# Designing a minibinder for ribosomal protein uL30

The target is large ribosomal subunit protein uL30 from Alistipes.

Target sequence: MARLKITQVKSRIGSTTRQCRNLDALGLKRINASVEHDDSVIIKGMIERVKHLVKVEEVAAPAKKAAPKAKKAEVKEEAAQSAE

Starting binder: SEEARRRLRSLAERIVEFMFSEGEDEEFREFLRRQPSYEEARNDARDYAGEAYYELTRDDFEGFFAELEKVFRKYPEFREAVREEVERRRRAQ

Folding the sequences together gives this model.
Amino acid sequence: MARLKITQVKSRIGSTTRQCRNLDALGLKRINASVEHDDSVIIKGMIERVKHLVKVEEVAAPAKKAAPKAKKAEVKEEAAQSAE
Amino acid sequence: SEEARRRLRSLAERIVEFMFSEGEDEEFREFLRRQPSYEEARNDARDYAGEAYYELTRDDFEGFFAELEKVFRKYPEFREAVREEVERRRRAQ
């Protein structure tokens, strides 16, 4: 199972409000910021809308990651659990 | 009410997945083909899905459904397609 590392490589300056919200939803706040997401339909759809502003790399995933829904709720729960 | 909130979030994410047209439902694809412009309807669904997902990441369910209402107003048949998909997934559990 693959995860995606998404790095913002272009500034959001000049982008539409929707594109900026798309970056925010992915967790990208500024140029050179990076985030990891599961390779899911939702994440791919969000990336497609801003693919001119980001670079996507496939990375090895921890075996504990689950379905896309669990990814979002899991990230919240996972942070509490994985911090140990 | 925390459990109800988690179930609502799960439902909302399933709707977003459906709107990005990666579902297995042939009816969604047929819905798009019946529209005057397949590409316009597909792009609108994806645009509103993105906006709805943004609201969901902020735990703003009212905003999420407000974005859905925009696409439902433009494509009334899409409202029924989404409702049927949601019901089908609940029954398939």
């Amino acid at each position: 199972m693959a995860r995606l590392k998404i790095t913002q490589v272009k500034s959001r300056i000049g982008s539409t409000t929707r594109q900026c919200r798309n970056l925010d939803a992915l967790g990208l706040k500024r140029i050179n910021a990076s985030v990891e997401h599961d390779d899911s339909v939702i994440i791919k759809g969000m990336i497609e809308r801003v693919k001119h502003l980001v670079k996507v790399e496939e990375v090895a995933a921890p075996a504990k990651k689950a379905a896309p829904k669990a990814k979002k709720a899991e990230v919240k729960e996972e942070a509490a659990q994985s911090a140990e | 009410s925390e459990e109800a909130r988690r179930r609502l979030r799960s439902l909302a994410e399933r709707i977003v997945e459906f709107m990005f047209s990666e579902g297995e439902d042939e009816e969604f694809r047929e819905f798009l083909r019946r529209q005057p412009s397949y590409e316009e309807a597909r792009n609108d669904a994806r645009d509103y899905a993105g906006e709805a997902y943004y609201e969901l990441t902020r735990d703003d369910f009212e905003g999420f459904f407000a974005e859905l209402e925009k696409v439902f107003r433009k494509y009334p048949e899409f409202r029924e397609a989404v409702r049927e998909e949601v019901e089908r997934r609940r029954r398939a559990q």

All structures and binding outcomes here are computed predictions, not laboratory measurements.

## Helices 1 and 3 of the binder

Is predicted binding tighter, looser or the same with Y53L?

Much looser than for the starting design, which remains the template, the best design so far. Y53, on binder helix 3, rests against the target's I42 and M46, whereas the mutant has no reliable docking position. Leucine probably cannot cover this hydrophobic patch as the ring does.

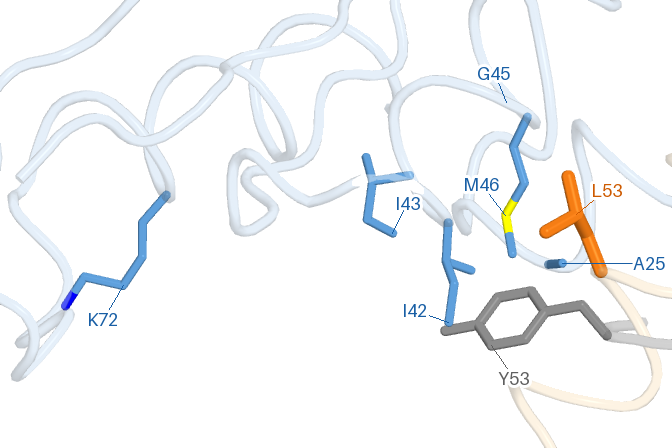
Y53L near target I42 and M46, with the old side chain gray, the new one orange and target residues blue. Throughout, dashed lines are the polar contacts of just the one model drawn; the text goes by what most predictions agree on, which may be fewer bonds.

Is modelled binding lower or higher after E3A and Y48R?

Neither; it is essentially the same, and neither swap is kept. Position 3, on helix 1, has no lasting target contact either way. On helix 3, Y48 only grazes the target's R18, and arginine puts a like charge nearby, apparently at little cost.

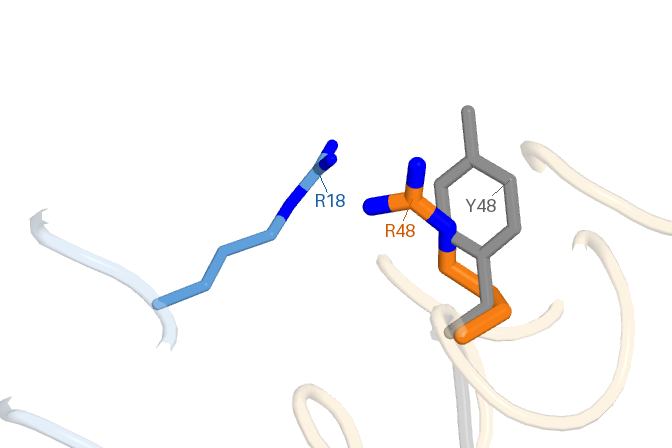
Y48R beside target R18.

Say we put E51D and L56D into helix 3: gain, loss or no real change?

A large predicted loss. E51 lies against target R18 and forms salt bridges with it and R21, while L56 has no regular partner on the target. The mutant cannot be placed with confidence, so the contacts do not reveal which swap is responsible.

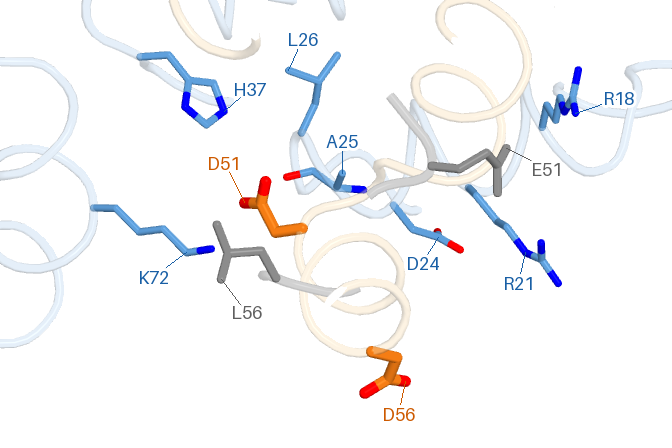
E51D and L56D laid onto the template's pose, with target R18, R21, D24 and A25.

Where does the mutant with F20T and G50E stand against the template?

Far behind in predicted binding, with no settled pose. F20, on helix 1, covers the target's I42, G45 and M46, and G50, on helix 3, just brushes M46. Removing the ring or bringing a charge to this nonpolar surface could each do harm.

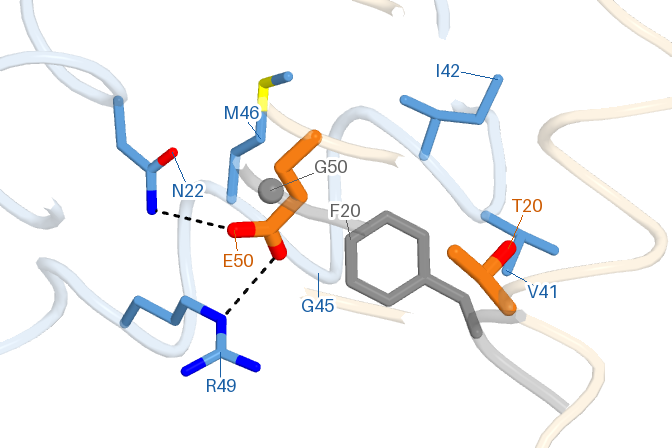
G50E and F20T with target N22, I42, G45, M46 and R49.

What is the verdict on R46A, G50V and R89F: tighter, looser or the same?

Tighter, by prediction, and this mutant becomes the template. On helix 3, R46 gives up a salt bridge to target E48, and the alanine nestles against target R49. Where glycine hardly reaches the target, valine meets its N22, M46 and R49. Position 89, on helix 5, stays out of the interface. Filling the space at 50 is a plausible cause, though no swap is tested alone.

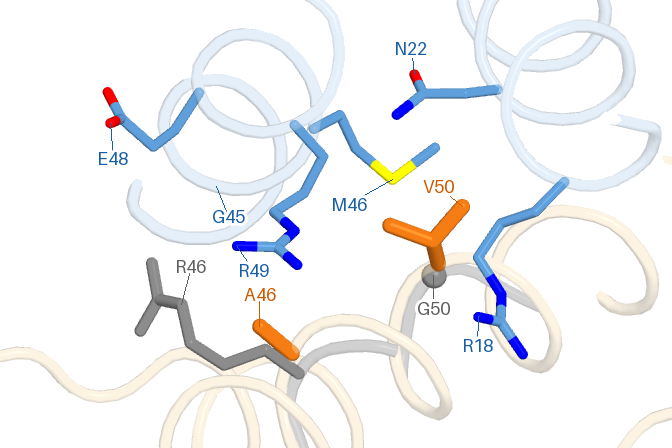
G50V and R46A with target N22, M46, E48 and R49.

Do F20L and T57I leave expected binding lower or higher?

Much lower, so both are dropped. Leucine keeps the phenylalanine's contact with target I42 but misses G45 and M46. On helix 3, T57 sits against target A25, which isoleucine only skims, and the binder's V50 also loses target R49. Thinner packing probably explains the decline.

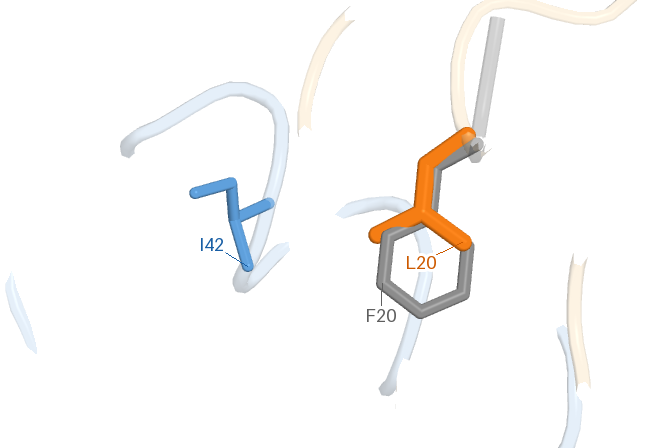
F20L by target I42, with the old binder laid onto the new pose.

## Around the target's R18, R21 and I42, and beyond

Suppose the binder takes E17D and E51T: does binding gain, lose or hold steady?

It is predicted to lose heavily, and no dependable complex emerges. In the template, E17 on helix 1 touches target V41 and I42, while E51 pairs with target R18 and R21. Uncharged threonine cannot form those salt bridges, a likely cost, although shortening residue 17 may contribute.

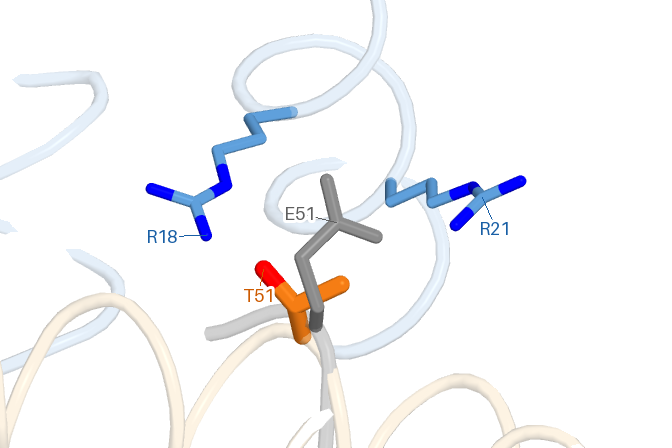
E51T facing target R18 and R21.

How does a mutant carrying E13Q, E51L and Y54F compare with the template?

It falls far behind in computed binding and lacks a convincing pose. E13, on helix 1, leans on target I42, and Y54, on helix 3, lies across target R21, D24 and A25. Losing the charge at 51 is again a suspect, but its effect cannot be separated from neutralizing E13 or removing the tyrosine's hydroxyl.

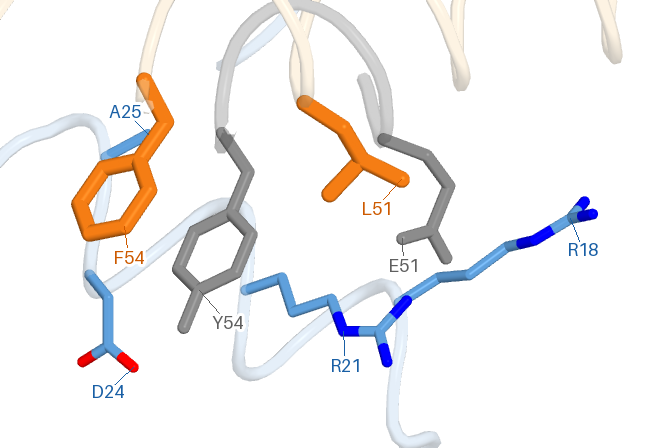
Y54F and E51L with target R18, R21, D24 and A25.

Tighter, looser or the same with A81L?

Tighter in the prediction, and the swap joins the template. Position 81 is on helix 5, where neither alanine nor leucine holds a contact with the target. Leucine might improve the binder's own packing, but the interface contacts do not explain the gain.

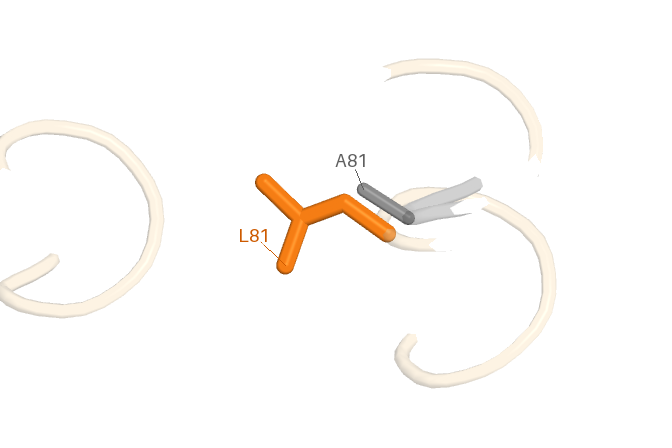
A81L, with no target residue close enough to be drawn.

Does binding go up or down after E24L, E51V and Y54L?

Predicted binding goes sharply down, leaving the docking uncertain and the template unchanged. The binder's E24, in a loop, has no stable target contact to lose. The likelier causes are valine removing the acid that pairs with target R18 and R21, and leucine replacing the ring that spans target R21, D24 and A25.

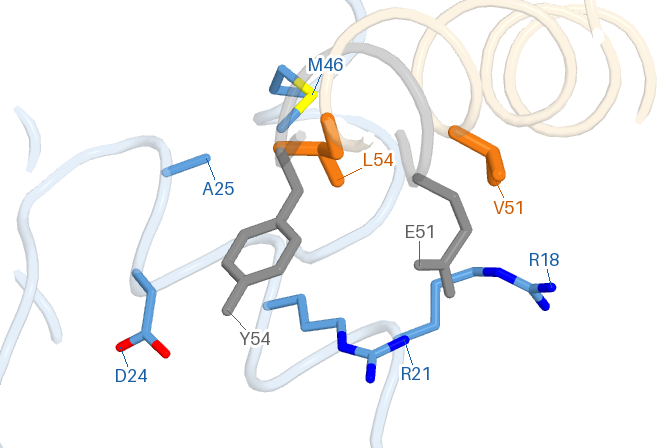
Y54L and E51V laid onto the template's pose, with target R18, R21, D24 and A25.

If we introduce E17L, N43E and E51A, is there a gain, a loss or little change?

A large computed loss, with no trustworthy pose. All three swaps alter interface residues: E17 meets target V41 and I42, N43 on helix 3 hydrogen-bonds to target R49, and E51 bridges to target R18 and R21. The result fits a need for an acid at 51, without isolating it.

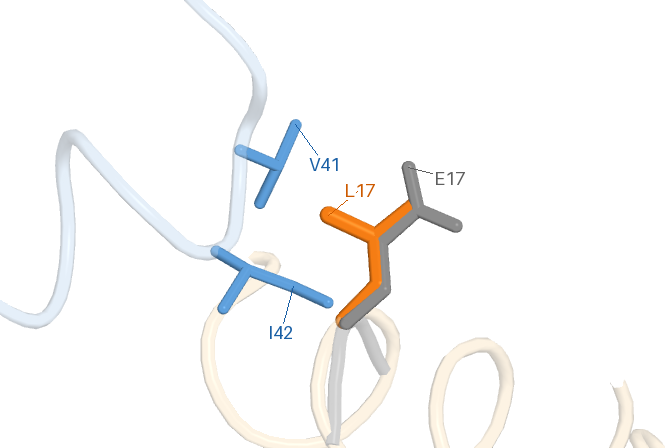
E17L laid onto the template's pose, near target V41 and I42.

## The middle of helix 3 and its surroundings

Where do V50L and Y53Q put the binder relative to the template?

Far behind in expected binding, and without a clear placement. V50 fits among target N22, M46 and R49, and Y53 covers target A25, I42 and M46. Leucine may be too long for the first site, and glutamine too polar for the second.

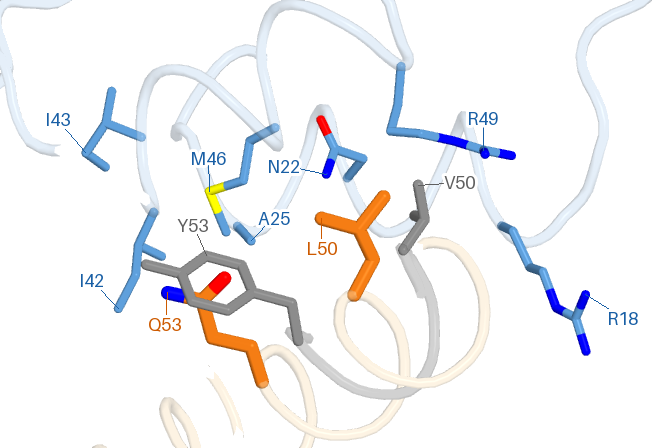
V50L and Y53Q with target N22, A25, I42, M46 and R49.

Do E17A and E51D make binding tighter, looser or no different?

Tighter, as modelled, and both enter the template. Alanine at 17 keeps target I42 but lets go of V41. Aspartate at 51 packs less against target R18 yet retains the salt bridges to R18 and R21, and the binder's D47 gains a backbone hydrogen bond to R18. A shorter acid can therefore serve here. That points to L56D in the earlier loss with E51D, although the template has changed since.

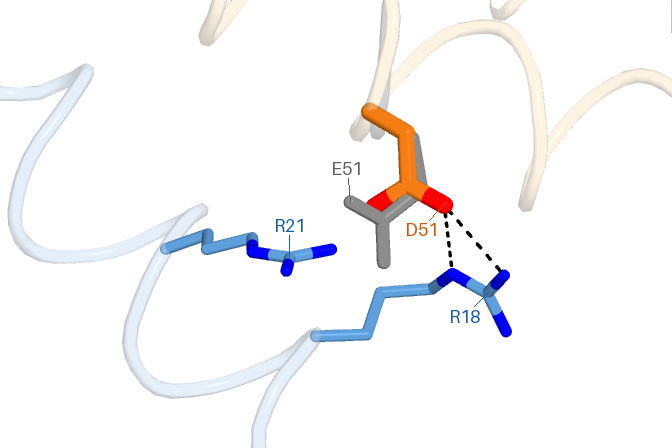
E51D facing target R18 and R21.

Is binding higher or lower with G23K and E55Y?

Predicted binding is higher, and both swaps carry forward. Loop position 23 has no steady partner on the target before or after. On helix 3, E55 has none either, and tyrosine only brushes target R21. The binder shifts, bringing its E24 against target V41, so the benefit may be indirect.

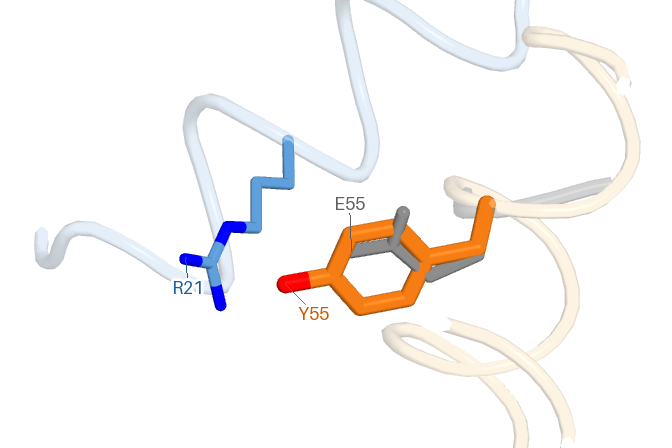
E55Y near target R21, with the old binder laid onto the new pose.

Say E13Y and V16M go into helix 1: gain, loss or no real change?

A large modelled loss. E13 and V16 both press on target I42; methionine still does, but tyrosine scarcely touches it. The pose moves, and although the binder's F20 picks up target V41, its E24 loses V41 and its T57 loses target A25. The added bulk may push the binder out of position.

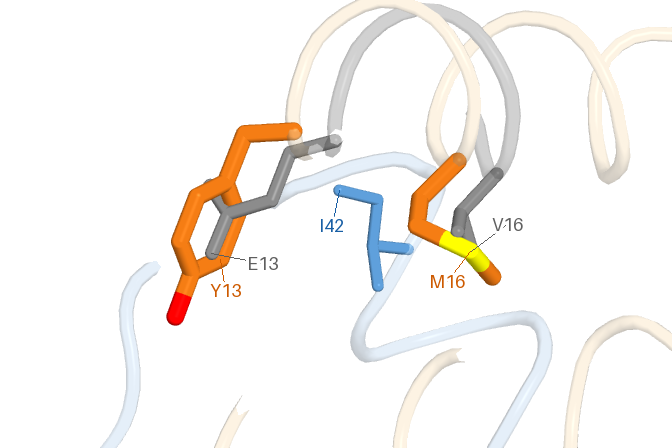
E13Y and V16M around target I42.

Where does the Y54R mutant stand against the template?

Far behind in predicted binding, with no reliable pose. Tyrosine spreads over target R21, D24 and A25. Arginine could in principle pair with D24, but losing the ring and adding positive charge near R21 probably outweigh that.

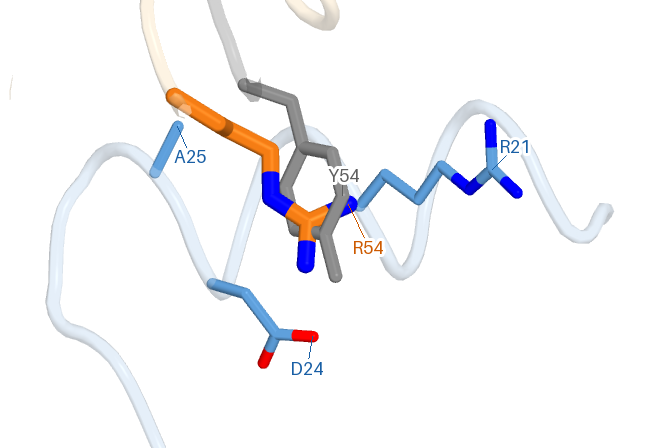
Y54R with target R21, D24 and A25.

## The whole interface

The best design carries E17A, G23K, R46A, G50V, E51D, E55Y, A81L and R89F. It is predicted to bind far better than the start, with a confidently modelled interface.

Final binder: SEEARRRLRSLAERIVAFMFSEKEDEEFREFLRRQPSYEEARNDAADYAVDAYYYLTRDDFEGFFAELEKVFRKYPEFRELVREEVERFRRAQ

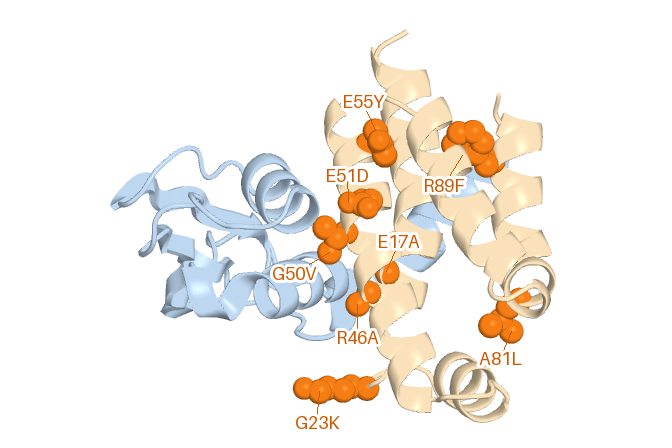
The final complex, with the target pale blue, the binder pale orange and side chains that differ from the start as orange spheres.

What does this target want from a binder?

The predictions favor aromatic rings at binder positions 20 and 53, over the target's I42 and M46, and tyrosine at 54, across its R21, D24 and A25. Compact side chains appear to suit 46 and 50, where alanine and valine meet target R49. The binder's E13, V16 and A17 surround target I42, its E24 reaches V41, and its T57 rests on A25.

They also favor acids opposite the target's arginines: binder D47 pairs with R18 and R49, and aspartate or glutamate at 51 with R18 and R21, while N43 adds a hydrogen bond to R49.

The clearest swaps to avoid are Y53L and Y54R, each tested alone. Combined swaps suggest, less directly, avoiding an uncharged residue at 51, a smaller one at 20, glutamate or leucine at 50, and extra bulk at 13 and 16.